The binder covers a surface of small nuclear ribonucleoprotein E where several strands lie beside a helix, exposing hydrophobic side chains among polar and charged ones.

Target sequence: MAYRGQGQKVQKVMVQPINLIFRYLQNRSRIQVWLYEQVNMRIEGCIIGFDEYMNLVLDDAEEIHLKTKSRKQLGRIMLKGDNITLLQSVMN

Starting sequence of the 88-residue minibinder: PGPAELAAIAAMNPEELIEYVKELLKELKRLIKEDGAEAEAQAEEVIDRAEAVLEELQKNDEEQVQDDAQLIAYFLNRNKNKLRRKYQ

Here is the predicted structure of the unmutated complex.
Amino acid sequence: MAYRGQGQKVQKVMVQPINLIFRYLQNRSRIQVWLYEQVNMRIEGCIIGFDEYMNLVLDDAEEIHLKTKSRKQLGRIMLKGDNITLLQSVMN
Amino acid sequence: PGPAELAAIAAMNPEELIEYVKELLKELKRLIKEDGAEAEAQAEEVIDRAEAVLEELQKNDEEQVQDDAQLIAYFLNRNKNKLRRKYQ
Repeated sequence: MAYRGQGQKVQKVMVQPINLIFRYLQNRSRIQVWLYEQVNMRIEGCIIGFDEYMNLVLDDAEEIHLKTKSRKQLGRIMLKGDNITLLQSVMN
Repeated sequence: PGPAELAAIAAMNPEELIEYVKELLKELKRLIKEDGAEAEAQAEEVIDRAEAVLEELQKNDEEQVQDDAQLIAYFLNRNKNKLRRKYQ
């Protein structure tokens, strides 16, 4: 075993969340995505594809500006996993 | 994180914890891009704080909070692996 700290909770949650992302895809859940360089906007859309690097294809994507609360339609986009800070499911 | 910071984390609700960890993940990515022993040490401190926030989130039994914690753990681990590879 490479890790001596088997009792540490962080290691118990290091499992890749493939089942969770696949569930979002199957349920056509909308998600919000935070990007590293974007402090006043988020991307929202439905996952229609993903890979092992968390590159995402979003459909019906929107750019949400947090101060104005305006939304810009983006259509179908791809997000590079390396640019994603975090993502969450949202209810629509 | 010291005892005062741990107490502050324990007092946060899930929404506050998630906002805090978003900022920690952004800071971690920035520090990983910087070179040197000081940047590495600061990144390790940010990781320790993010792990404390994650541990607090994991205490909440709500399904949405558990899903959020799972995603946070994934992105935190991804950055930890990048830091490890950079300095090994």

None of these binders has been made or tested; all structures and outcomes are computed. The binder's helix 2 faces target W34, Y36 and T85, while its helix 4 spans the target's helix and the strand around L87. Mutations always refer to the binder, and each mutant is built on, and compared with, the best design so far.

K22L replaces a helix 2 lysine that rests against target W34 and L86, near the like charge of R42. Our model suggests that it greatly hinders recognition of the target. Leucine keeps both hydrophobic partners, but binder D68 loses target Q88 and binder F75 loses target L86. The branched side chain may keep the binder from seating properly.

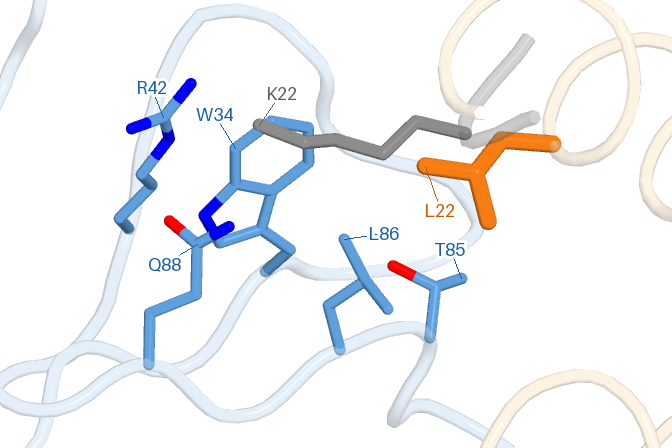
K22L, with the old side chain in gray, the new one in orange, and target W34, R42, T85, L86 and Q88 in blue. In every panel, a dashed line is a polar contact in that particular model; the text counts only contacts that most of the models share.

K22G removes the same side chain altogether. With it, the binder is expected to outbind the starting design, and it is carried forward. Glycine only grazes the target, but binder E19 and K26 now reach target W34, and binder L25 reaches target L86. Although hydrogen bonds to target Q88 and Y36 are lost, the freed space probably lets helix 2 settle closer.

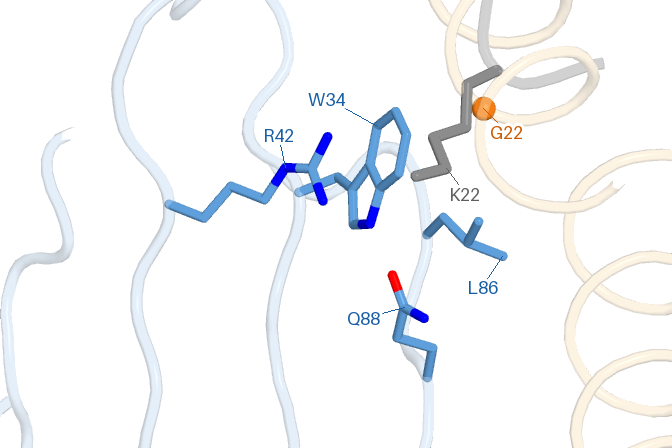
K22G beside target W34, R42, L86 and Q88.

D67Q changes a helix 4 aspartate that touches target L20 and forms a salt bridge with R23. Introducing it leaves predicted affinity about the same, so D67 stays. Glutamine retains target L20 and hydrogen-bonds to Y24, which may offset the lost salt bridge.

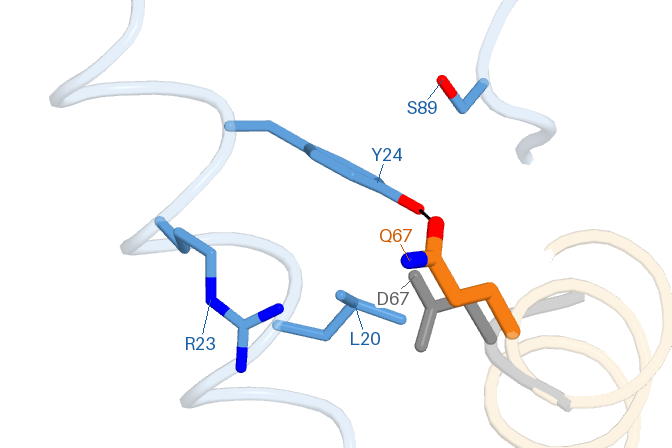
D67Q beside target L20, R23 and Y24.

Y74W enlarges a helix 4 ring lying against target P17 and M54. Its computed effect on binding is neutral, and it is not kept. Tryptophan meets the same partners, so the extra surface apparently adds little.

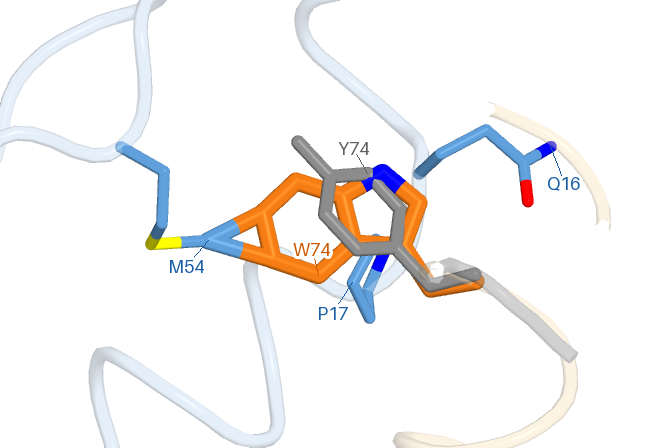
Y74W with target Q16, P17 and M54.

E19Y+E63L+D68N replaces three acids. In helix 2, E19 contacts target W34 and pairs with R42; in helix 4, E63 brushes target R23 and D68 hydrogen-bonds to target S89. The modelled complex is about as tight as that of the best design so far, which stands. N68 still bonds to the target backbone, Y19 makes only glancing contact, and L63 has no stable partner. New contacts elsewhere, with target Q88, V90 and Y24, may balance the losses.

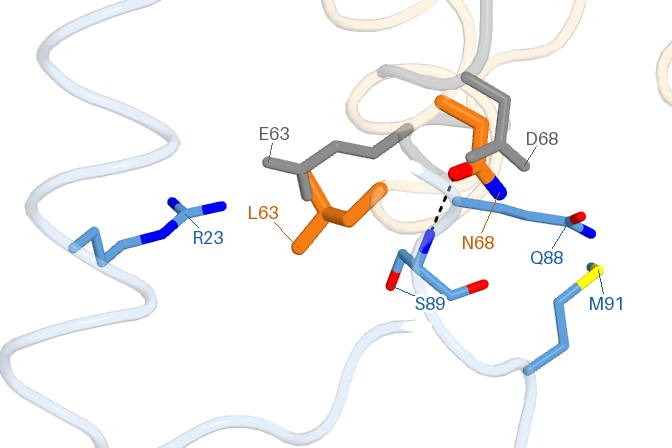
D68N and E63L with target R23, Q88, S89 and M91.

L25M alters the helix 2 leucine resting on target L86. Predicted binding is reduced, and leucine stays. Methionine only skims target T85, suggesting that its flexible chain fills this spot less well than compact leucine.

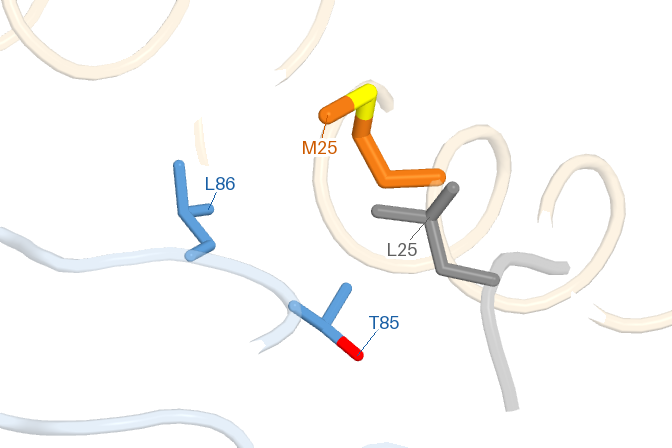
L25M near target T85 and L86.

E19W replaces the glutamate that meets target W34 and R42. Our model suggests that recognition suffers severely. Tryptophan hardly engages either residue. Since the mutant containing Y19 tolerates losing the salt bridge, the bulk of tryptophan is the likelier cause.

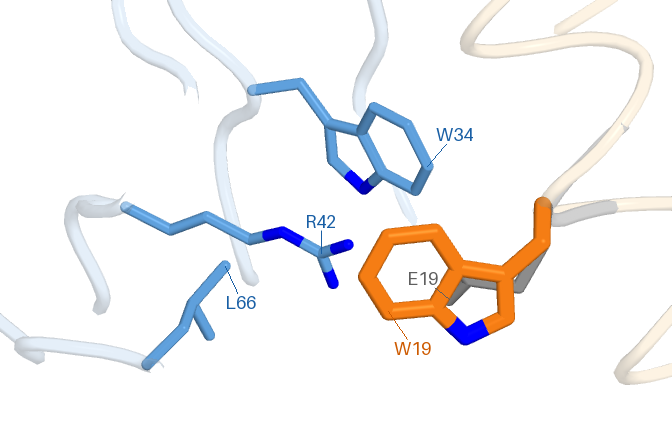
E19W with target W34, R42 and L66, the old binder overlaid on the new pose.

L25Q+R30L+I72W changes L25 and I72, which meet target L86 from helices 2 and 4, and R30, which brushes target Y36 from helix 2. With these mutations, the binder is expected to fall far short of the best design so far. It cannot be placed reliably on the target, so its contacts are unknown. Adding polarity and bulk around target L86 is a plausible cause, but no single mutation can be blamed.

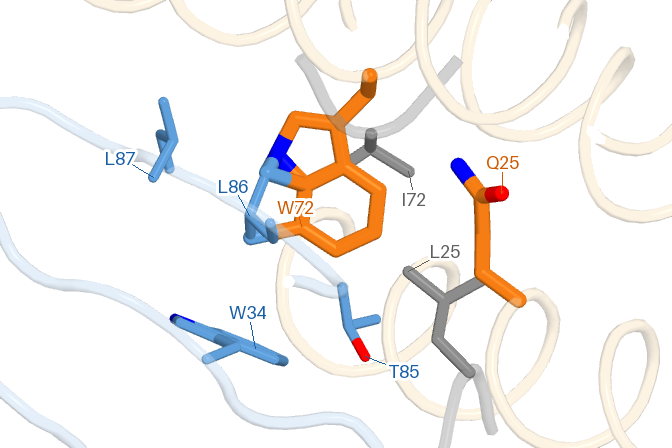
I72W and L25Q with target W34, T85, L86 and L87.

K26H replaces a helix 2 lysine that lies along target W34 and T85 and hydrogen-bonds to the Q38 backbone. Introducing it raises predicted affinity, and it joins K22G in the best design so far. Histidine sits against target Y36 and V39, and binder R30 also settles onto Y36. A compact ring may suit this partly aromatic patch better than a long, charged chain.

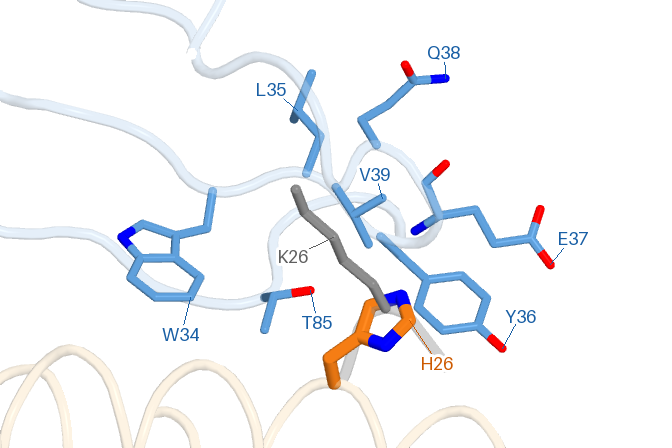
K26H beside target W34, Y36, Q38, V39 and T85.

D67Y puts a ring in place of the aspartate that meets target L20 and R23. The computed effect on binding is unfavorable. Tyrosine touches both residues and hydrogen-bonds to R23, while binder L71 gains target Y24. Glutamine also gives up the salt bridge, without penalty, so the cost may lie in accommodating the ring.

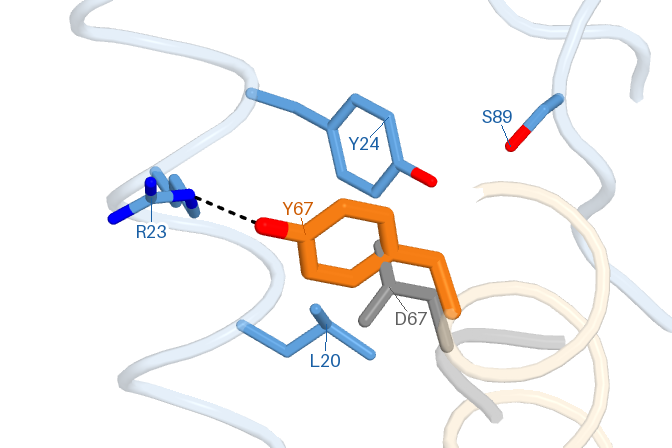
D67Y with target L20, R23 and Y24.

K29F+Q64T+F75I spans both contact helices. In helix 2, K29 meets target Y36, T85 and the D82 backbone. In helix 4, Q64 meets target S89 and M91, and F75 nestles among target M54, I84, T85, L86 and L87. The modelled complex is far less tight than that of the best design so far. F29 touches target Y36, I84 and T85, but T64 makes little contact and I75 retains only target T85 and L86. An underfilled hydrophobic site is a likely reason, though F75I is not examined alone.

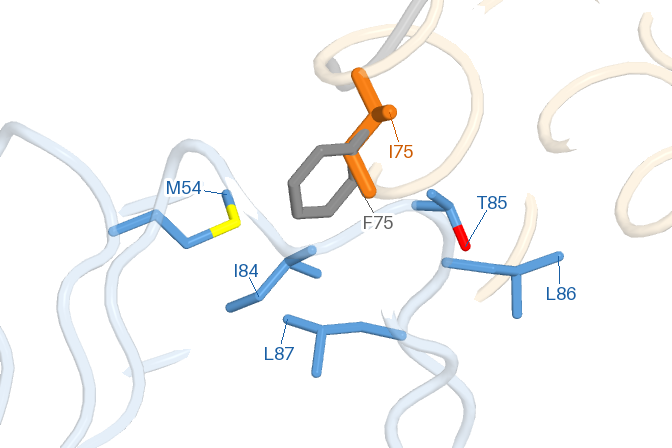
F75I among target M54, I84, T85, L86 and L87.

H26M+K29W+R30F replaces three helix 2 residues that all touch target Y36. Predicted binding is essentially unchanged, and the set is dropped. M26 shifts to target T85, W29 stays on target Y36, and F30 finds no lasting partner. Binder R78 trades its backbone bond at target Y53 for bonds at G81 and I84. Extra hydrophobicity alone seems to offer little here.

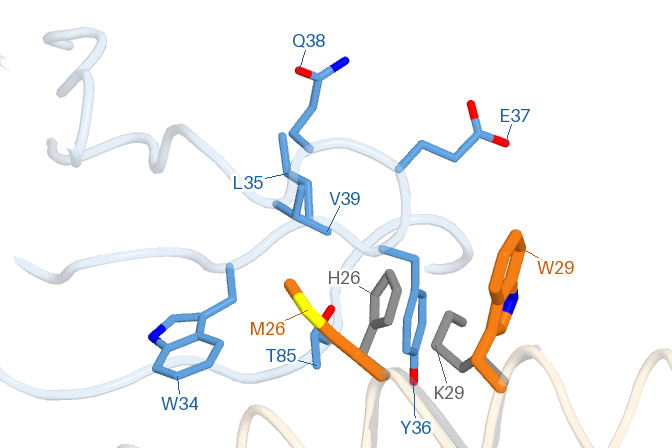
H26M and K29W with target W34, Y36, V39 and T85.

Q64D shortens the glutamine that hydrogen-bonds to target S89 and touches M91. Our model suggests little effect on recognition, so Q64 stays. Aspartate merely grazes target S89, implying that these peripheral contacts contribute little.

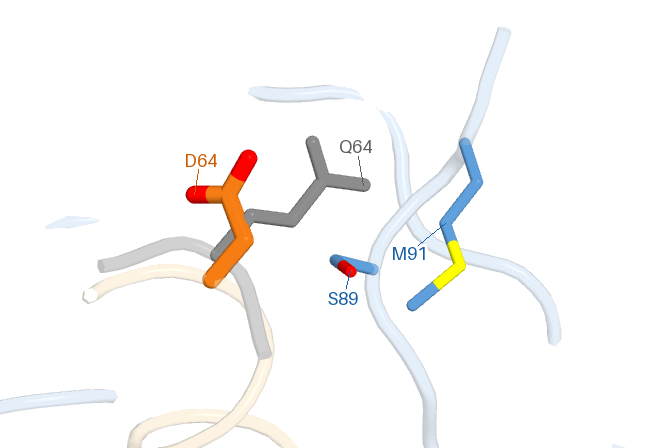
Q64D near target S89 and M91.

E23D+K29Q+D68Q changes E23, which skims target W34 from helix 2; K29, which meets target Y36, T85 and D82; and D68, which bonds to target S89. With all three included, the binder is expected to outbind the best design so far, and they are carried forward. D23 remains marginal. Q29 loses target D82 but hydrogen-bonds to T85, while Q68 bonds to the backbone of target L87 and S89 and lies against Q88. Binder I18, H26 and K33 gain target Q88, W34 and E37, respectively, as some contacts with Y36 lapse. Amides both donate and accept hydrogen bonds, which may suit this strand, but the credit belongs to the set.

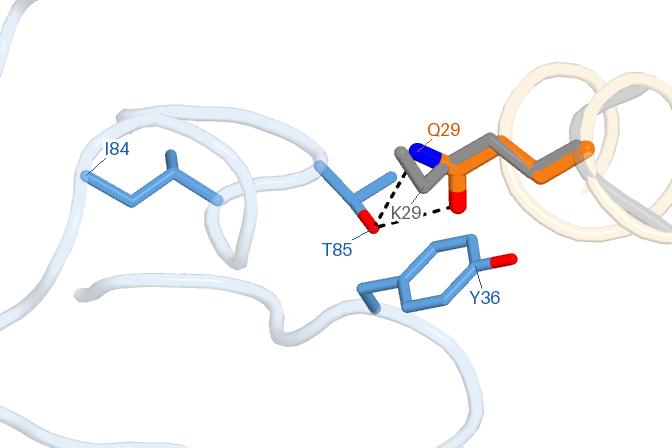
K29Q with target Y36, I84 and T85, the old binder overlaid on the new pose.

K80R changes a helix 4 lysine with no stable target partner. Introducing it maintains predicted affinity, and it is not kept. Arginine is likewise unengaged, which probably explains the result.

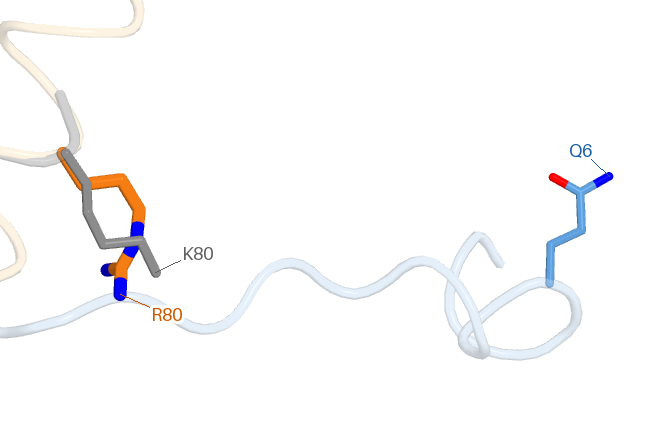
K80R with target Q6.

E63R+L71R+F75W alters helix 4, where E63 brushes target R23, L71 lies against target L20, Y24 and L87, and F75 fills the site beside target M54. The computed effect on binding is strongly unfavorable. No dependable bound arrangement emerges. Burying a charge and enlarging a well-fitted ring could each disrupt the hydrophobic center, but their effects cannot be separated.

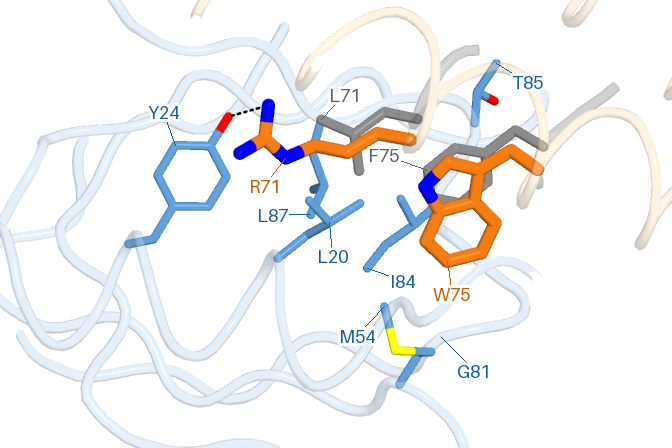
F75W and L71R with target L20, Y24, M54, I84 and L87.

E15S replaces a helix 2 glutamate that makes no lasting target contact. The modelled complex is about as tight as before, so E15 stays. Serine also lacks a partner. Binder I72 gains target L86 while binder Q64 loses target M91, apparently with little net effect.

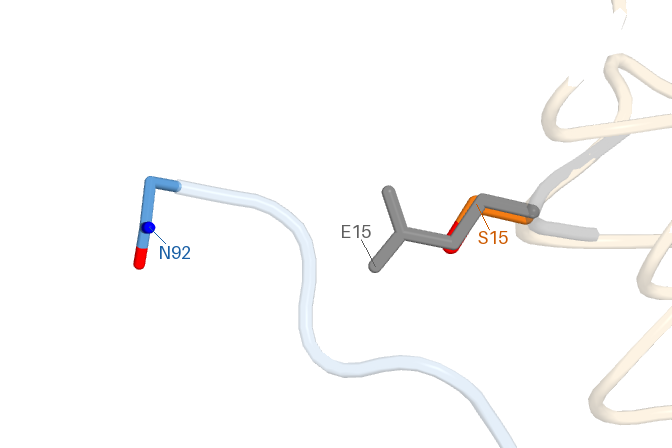
E15S with target N92.

E62S changes a loop glutamate that does not engage the target. Predicted binding is about the same, and the mutation is not kept. Serine makes no stable contact either, consistent with a position outside the interface.

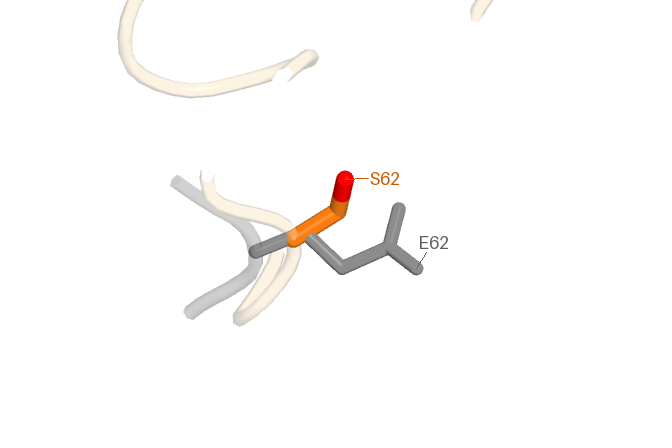
E62S, with no target residue close enough to be drawn.

E19K reverses the charge of the glutamate that touches target W34 and pairs with R42. Our model suggests that recognition is largely unaffected, so E19 stays. Lysine only brushes target W34, further suggesting that the salt bridge is dispensable.

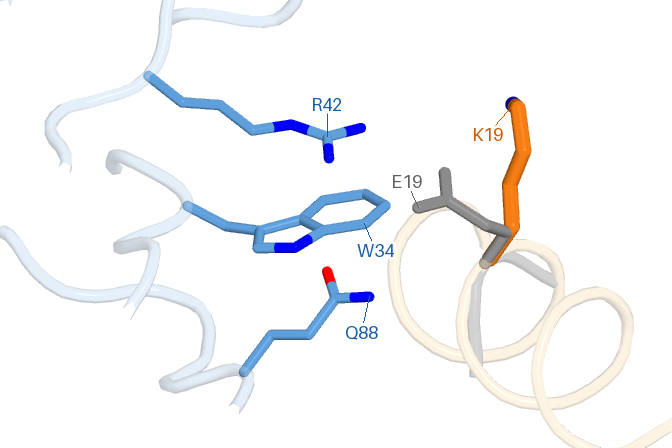
E19K beside target W34, R42 and Q88.

The best design overall carries K22G+E23D+K26H+K29Q+D68Q. It is predicted to bind far better than the start, with a confidently modelled interface.

Final sequence: PGPAELAAIAAMNPEELIEYVGDLLHELQRLIKEDGAEAEAQAEEVIDRAEAVLEELQKNDEEQVQDQAQLIAYFLNRNKNKLRRKYQ

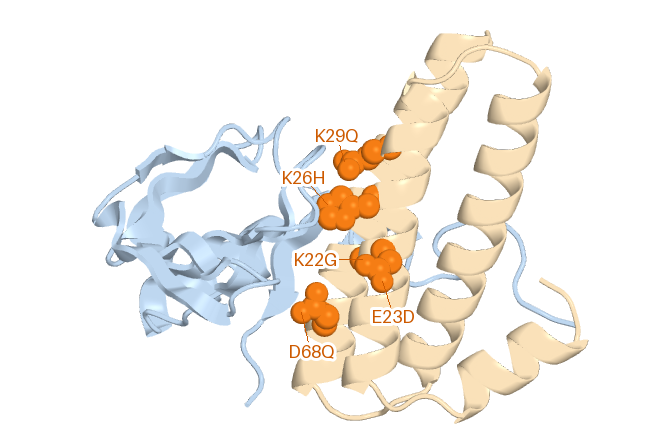
The final complex, with the target in pale blue, the binder in pale orange and the side chains that differ from the start as orange spheres.

The predictions favor a closely fitted hydrophobic center: binder L25 against target L86, L71 against target L20, Y24 and L87, and F75 between target M54 and the strand through L87. The evidence for the last two comes from contacts and combined mutations. On helix 2, the predictions favor glycine at 22 and histidine at 26, near target W34. Glutamines at 29 and 68, favored as a set with D23, supply hydrogen bonds along the target strand.

The salt bridges from binder positions 19 and 67 appear replaceable, and the changes at 15, 62, 64, 74 and 80 matter little when made alone. The predictions argue against leucine at 22, methionine at 25, tryptophan at 19 and tyrosine at 67, and against combinations that put polar, charged or differently sized side chains into the hydrophobic center.